The target is a NIPSNAP domain-containing protein from a Chloroflexota bacterium: MIWTLAAWAGWRSSQVEAAEGLNMVRHRMHVVAEMGKYREAMAWISEMNAASRKLGLPEATAWSPISGEFNYIILETEYEDLASFDASQNKFQSDPQAMAVFRRGIDWGSHSHWPKDEVLISAPTIA

The starting binder is a nanobody of 126 residues, numbered sequentially along its chain: QVQLVESGGGLVQAGDSLRLSCAASGRTAIIYAVAWFRQAPGKEREFVAAIRWHYGITYYADSVRGRFTISKDNAKNTVNLRMNSLKSEDTAIYYCAAITYRNQGDPPEEGNYDYWGQGTQVTVSS

The site combines a helical surface of the target, around Phe85, Asp86, Gln89 and Phe102, with a strand carrying Asp117 and Val119. The nanobody's CDR1 and CDR2 lie against the helices, while CDR2 and CDR3 reach Asp117. All structures and binding outcomes here are computed predictions, not measurements. Each design is compared with the parent sequence, the best found up to that point.

The first design has lysine in place of Arg27, which forms salt bridges with target Glu17 and Glu20, and arginine in place of Trp53, which grazes target Asp86 and Gln93. The pair is predicted to be harmful. No reliable binding mode emerges, though shortening residue 27 may weaken its ion pairs.

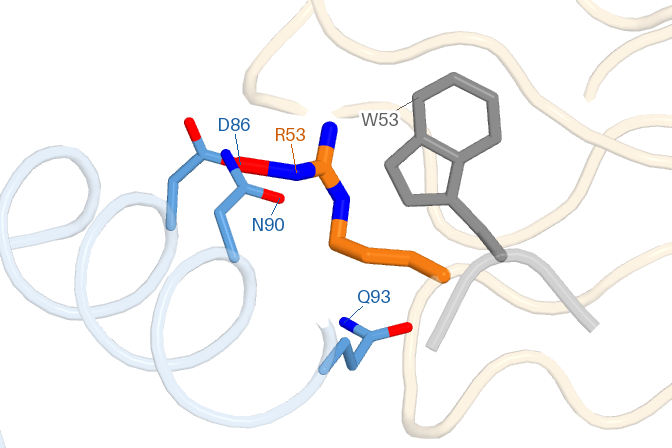
Arginine in place of Trp53 near Asp86, Asn90 and Gln93, with the old side chain gray, the new one orange and target residues blue. Dashes in these pictures mark polar contacts in a single prediction; a bond that most other predictions lack is treated as absent in the text.

In CDR2, asparagine in place of Arg52 alters the partner of target Asp117, and phenylalanine in place of Tyr55 alters a ring lying against target Met29, Gln89 and Phe102. This design is expected to reduce affinity. Its placement is uncertain, but neutral asparagine cannot preserve the salt bridge.

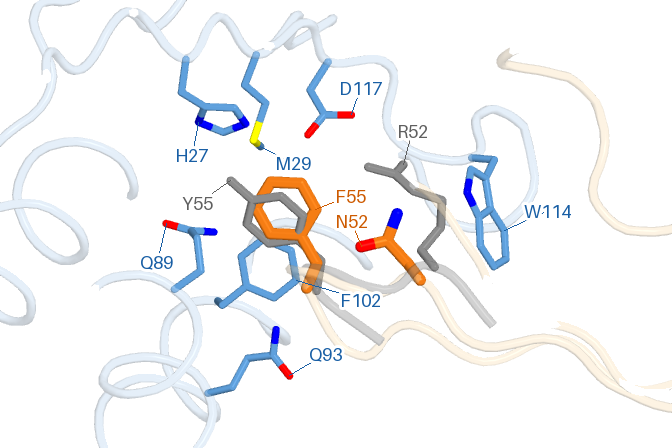
Asn52 and Phe55 with target Gln89, Phe102 and Asp117.

Proline in place of Tyr32, a CDR1 residue that brushes target Asp117, comes with histidine in place of Tyr55. Together they are predicted to destabilize the complex greatly, leaving no dependable structure. Proline may distort the loop, and histidine offers less nonpolar surface.

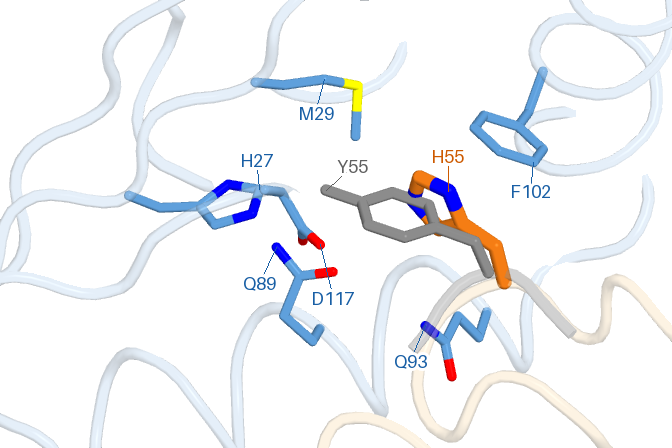
Histidine in place of Tyr55, with target Met29, Gln89 and Phe102.

Tyrosine in place of His54, which rests on target Phe85 and Gln89, is paired with arginine in place of Tyr55. The combination is expected to enhance affinity greatly and becomes the parent sequence. Tyr54 keeps the histidine's contacts and adds a hydrogen bond to target Asp86. Arg55 lies against target Phe92, Met99 and Phe102, hydrogen-bonding to Gln89 and, through its backbone, to Gln93. Both side chains combine a surface for packing with a polar tip, which probably suits these chemically mixed helices. Binder residues 32, 33 and 52 also gain contact with target Trp114, although Tyr101 loses a hydrogen bond to target Asp117.

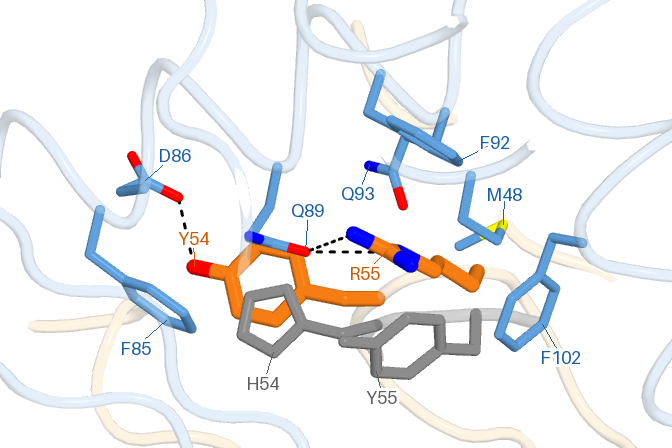
Tyr54 and Arg55 among target Phe85, Asp86, Gln89, Phe92 and Phe102.

The next design carries serine in place of Tyr54, lysine in place of Ile57 and histidine in place of Tyr101. Ile57 touches target Phe102, Trp114 and Pro115, while Tyr101, in CDR3, covers target Asp117, Glu118 and Val119. The set is predicted to be very harmful, and the binder cannot be placed reliably. Two side chains shrink and a charge enters a nonpolar patch; any of these could be responsible.

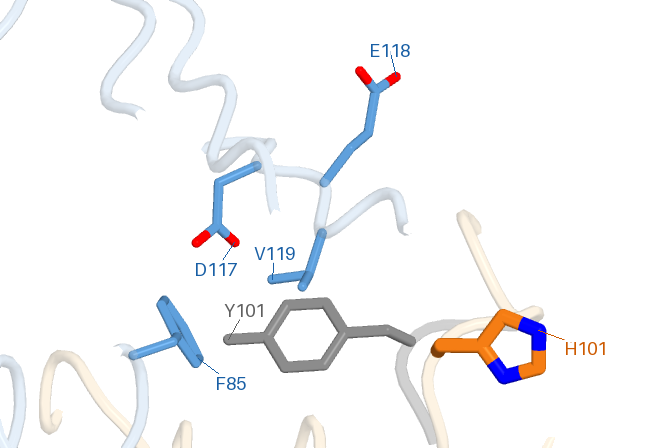
Histidine in place of Tyr101, with target Asp117, Glu118 and Val119.

Lysine in place of Arg52, which meets target Trp114, Pro115 and Asp117, is combined with tryptophan in place of Tyr101 and methionine in place of Ile99, a CDR3 residue without steady target contact. Affinity is expected to fall. Yet Lys52 retains the arginine's interactions, Trp101 adds target Phe85, and binder Ala50 reaches target Trp114. The contacts do not explain the loss.

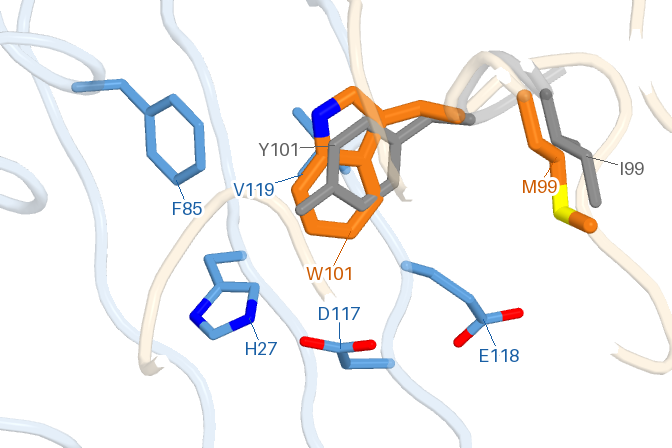
Met99 and Trp101, with target Phe85, Asp117 and Val119.

Serine in place of Ala29 changes a CDR1 contact with target Leu82 and Asp86. It accompanies phenylalanine in place of Tyr54 and tyrosine in place of Gln104, which hydrogen-bonds to the backbone of target Asp117. Strong destabilization is predicted, with no trustworthy arrangement of the chains. Phenylalanine lacks the hydroxyl that engages Asp86, one plausible cause among the three changes.

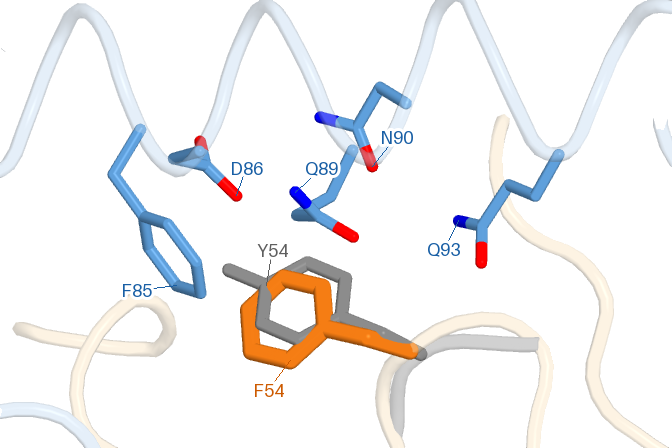
Phenylalanine in place of Tyr54, with target Phe85, Asp86 and Gln89.

Lysine in place of Arg52 returns, now with lysine in place of Tyr32, whose ring touches target Trp114. This pair is predicted to stabilize the complex and is carried forward. Lys52 preserves the packing on Trp114, the hydrogen bond to the target's Pro115 backbone and the salt bridge to Asp117, which Lys32 only skims. Binder Ala50 gains target Trp114 and Tyr101 gains target Phe85, while Gln104 loses its hydrogen bond. Extra positive charge near the aspartate may help, though neither lysine is tested alone.

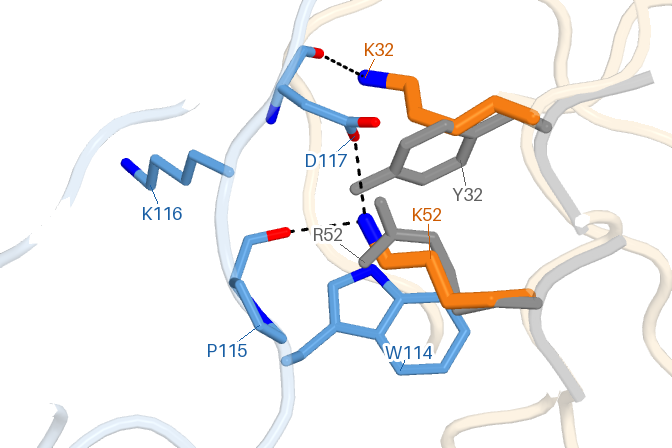
Lys32 and Lys52 beside target Trp114, Pro115 and Asp117.

Serine in place of Lys52 and lysine in place of Arg55 change the residues bonded to target Asp117 and Gln89, respectively. A large drop in affinity is expected, and the binding mode becomes uncertain. Serine cannot form the salt bridge, and lysine keeps the charge at 55 without arginine's flat, multiply hydrogen-bonding head.

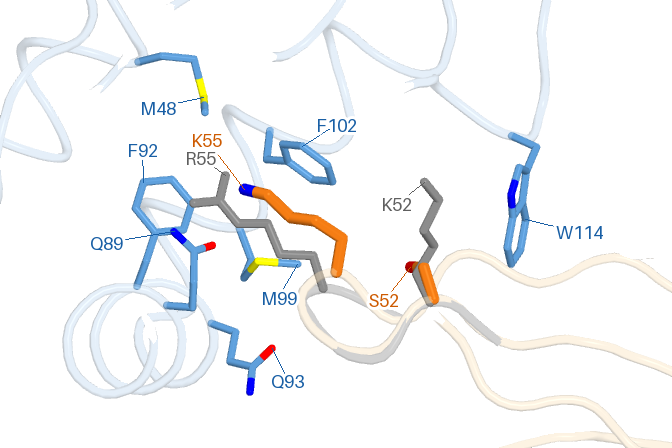
Ser52 and Lys55 with target Gln89, Phe92, Phe102 and Trp114.

Histidine in place of Tyr54 and tyrosine in place of Arg55 restore the starting residues against the target's helices. The reversal is predicted to be very harmful. His54 loses target Asp86. Tyr55 still hydrogen-bonds to target Gln89 and Gln93, but trades Met99 for His27 and Met29. Elsewhere, binder Ala33 leaves target Trp114 and Lys52 loses its bond to target Pro115, suggesting that residues 54 and 55 help seat their neighbors.

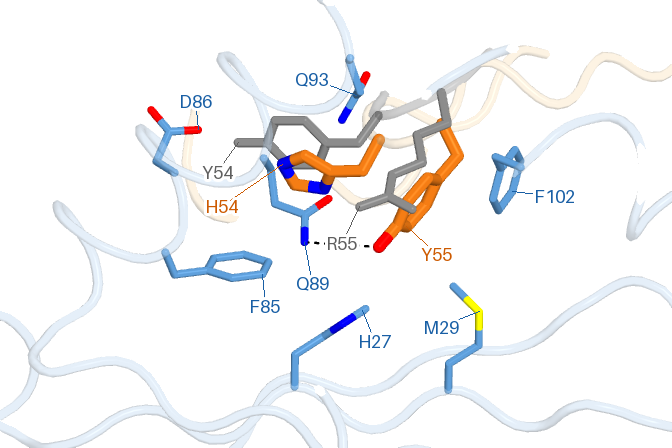
His54 and Tyr55 with target His27, Met29, Asp86 and Gln89.

Alanine in place of Ile51, a CDR2 residue at the fringe of target Trp114, joins methionine in place of the noncontacting Ile99 and tryptophan in place of Tyr101, which lies on target Phe85 and residues 117 to 119. The three are predicted to be helpful and enter the parent sequence. The contacts stay the same and offer no clear explanation, although the larger ring may cover its patch better. Lys52, Met99 and Trp101 fared worse with Tyr32 and Ile51 present, so their value appears to depend on context.

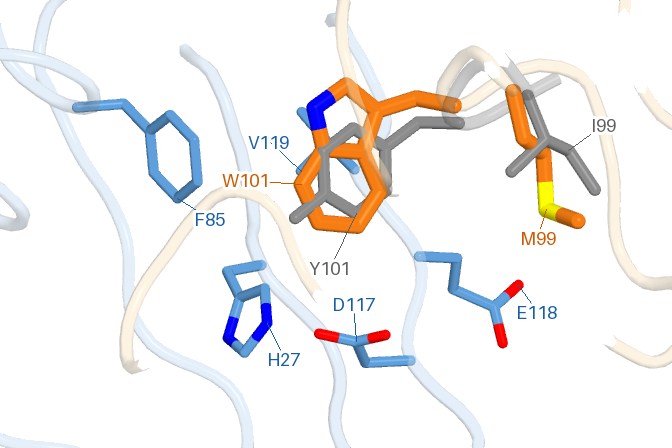
Met99 and Trp101, with target Phe85, Asp117, Glu118 and Val119.

Leucine in place of Lys52 and phenylalanine in place of Arg55 put hydrocarbon where the parent bonds to target Asp117 and Gln89. The design is predicted to destabilize the complex severely and finds no settled position. Nonpolar bulk alone probably cannot substitute for those polar interactions.

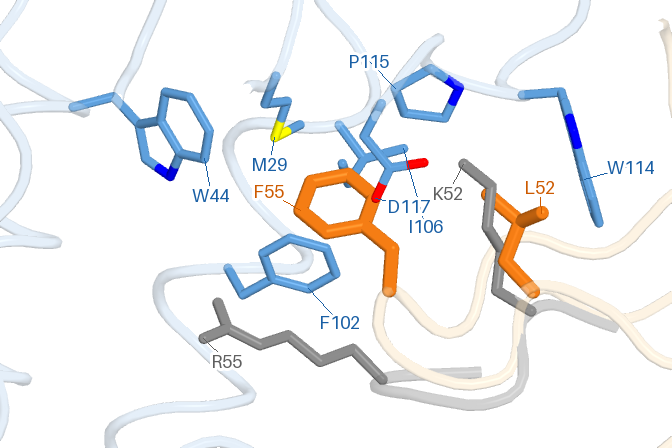
Leu52 and Phe55 with target Phe102, Trp114 and Asp117.

Phenylalanine in place of Arg55 is also tried with alanine in place of Tyr54, the partner of target Phe85, Asp86 and Gln89. Affinity is expected to decline sharply. No dependable structure results, but neither new side chain can hydrogen-bond, and alanine gives up the ring's packing.

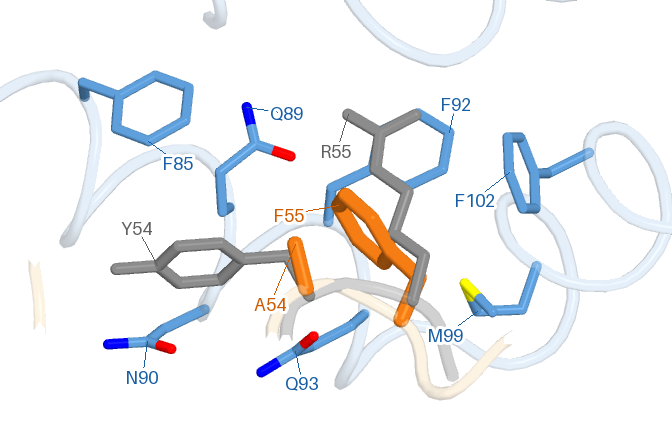
Ala54 and Phe55 with target Phe85, Gln89 and Phe92.

Another design has glycine in place of Ala29, beside target Leu82 and Asp86, and leucine in place of Arg55, beside target Gln89 and Phe92. These replacements are predicted to do considerable harm, leaving the placement unresolved. Glycine may loosen CDR1, and leucine has no polar tip for Gln89.

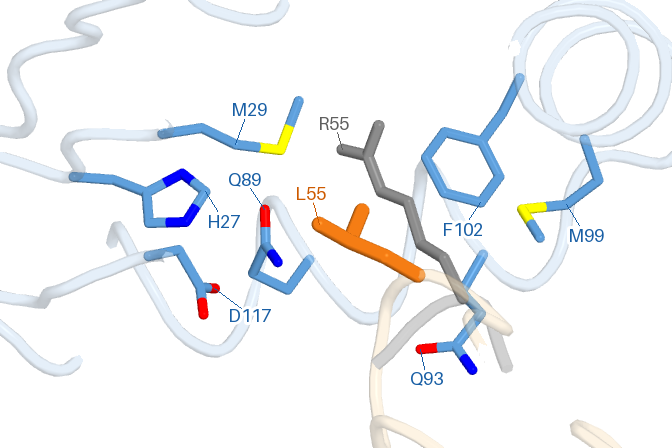
Leucine in place of Arg55, with target Gln89, Met99 and Phe102.

Tyrosine in place of Ile57, now nestled among target Phe102, Ile106, Trp114 and Pro115, comes with methionine in place of Trp101, on the target's strand. The complex is predicted to be much less stable. The binder shifts: Tyr57 meets target Gly68 and Glu69, Met101 holds no steady contact, and Arg55 loses target Met99. Tyrosine may be too large for the isoleucine's niche, and methionine a poor substitute for a broad ring.

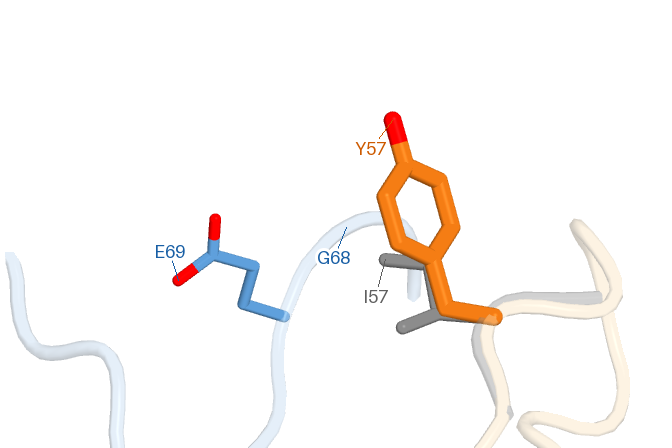
Tyrosine in place of Ile57, with target Gly68 and Glu69.

Phenylalanine in place of Ala51, at the edge of target Trp114, accompanies glutamine in place of Tyr54 and histidine in place of Arg55, both on the target's helices. This is expected to reduce affinity greatly and yields no reliable binding mode. Polarity without the original length and shape may be insufficient at 54 and 55, and Phe51 could crowd the loop.

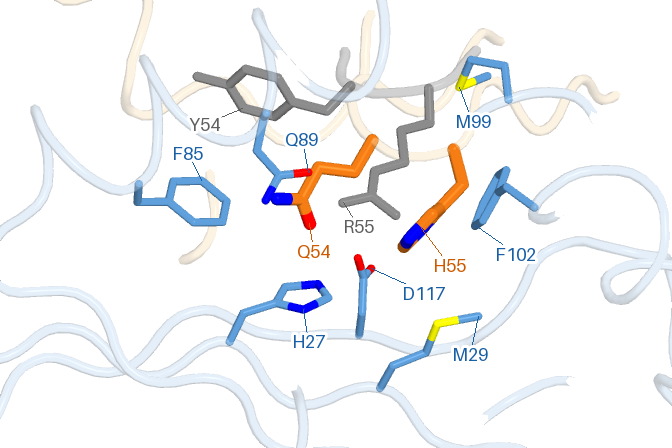
Gln54 and His55 with target Phe85, Gln89, Met99 and Phe102.

Leucine in place of Arg55 and leucine in place of Ile57 change the two residues flanking target Phe102. The predicted harm is large. Leu55 keeps target Phe92, Phe102 and the backbone bond to Gln93, but loses Gln89 and Met99. Leu57 retains only Phe102, suggesting that branching matters even between isomers.

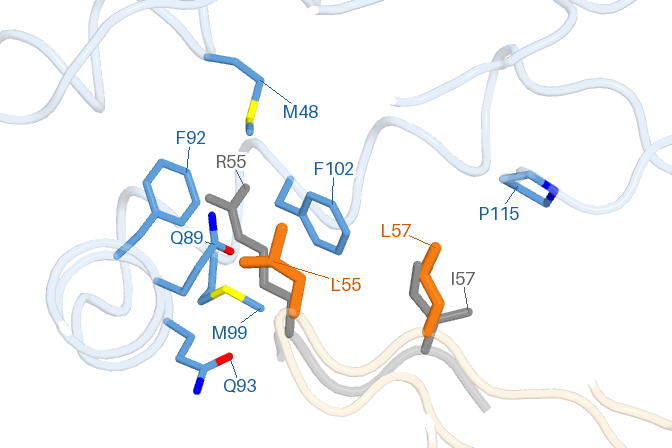
Leu55 and Leu57 with target Gln89, Phe92, Phe102 and Pro115.

The best design overall carries Lys32, Ala51, Lys52, Tyr54, Arg55, Met99 and Trp101, and is predicted to bind far better than the start, with a confidently modelled interface: QVQLVESGGGLVQAGDSLRLSCAASGRTAIIKAVAWFRQAPGKEREFVAAAKWYRGITYYADSVRGRFTISKDNAKNTVNLRMNSLKSEDTAIYYCAAMTWRNQGDPPEEGNYDYWGQGTQVTVSS

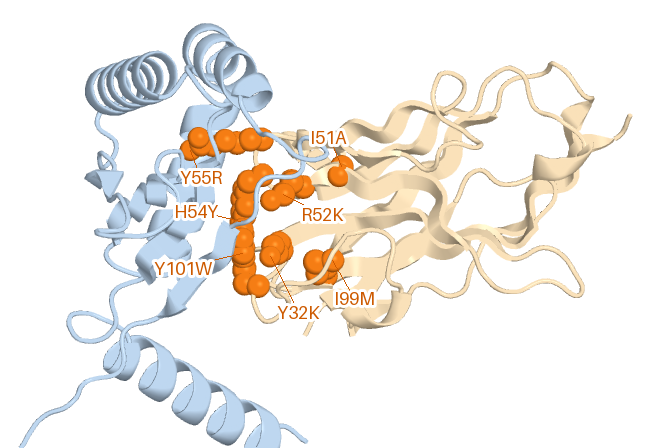
The final complex, with the target pale blue, the binder pale orange and the changed side chains as orange spheres.

The predictions favor an interface centered on CDR2. Position 54 calls for tyrosine, with a ring for target Phe85 and Gln89 and a hydroxyl for Asp86. Position 55 favors arginine, long enough to span target Phe92, Met99 and Phe102 while bonding to Gln89. Isoleucine at 57 fits among target Phe102, Ile106, Trp114 and Pro115, and a positive side chain at 52 pairs with target Asp117. Around this core, Lys32 hydrogen-bonds to the Asp117 backbone in the final model, a large aromatic at 101 covers target Phe85 and the strand, and binder Ala33, Ala50, Tyr59 and Pro107 surround target Trp114.

The predictions disfavor designs that remove the charge at 52, shorten or strip the polar tips at 54 and 55, reshape 57 or shrink the ring at 101. Because every replacement is made alongside others, these preferences are inferences from combinations.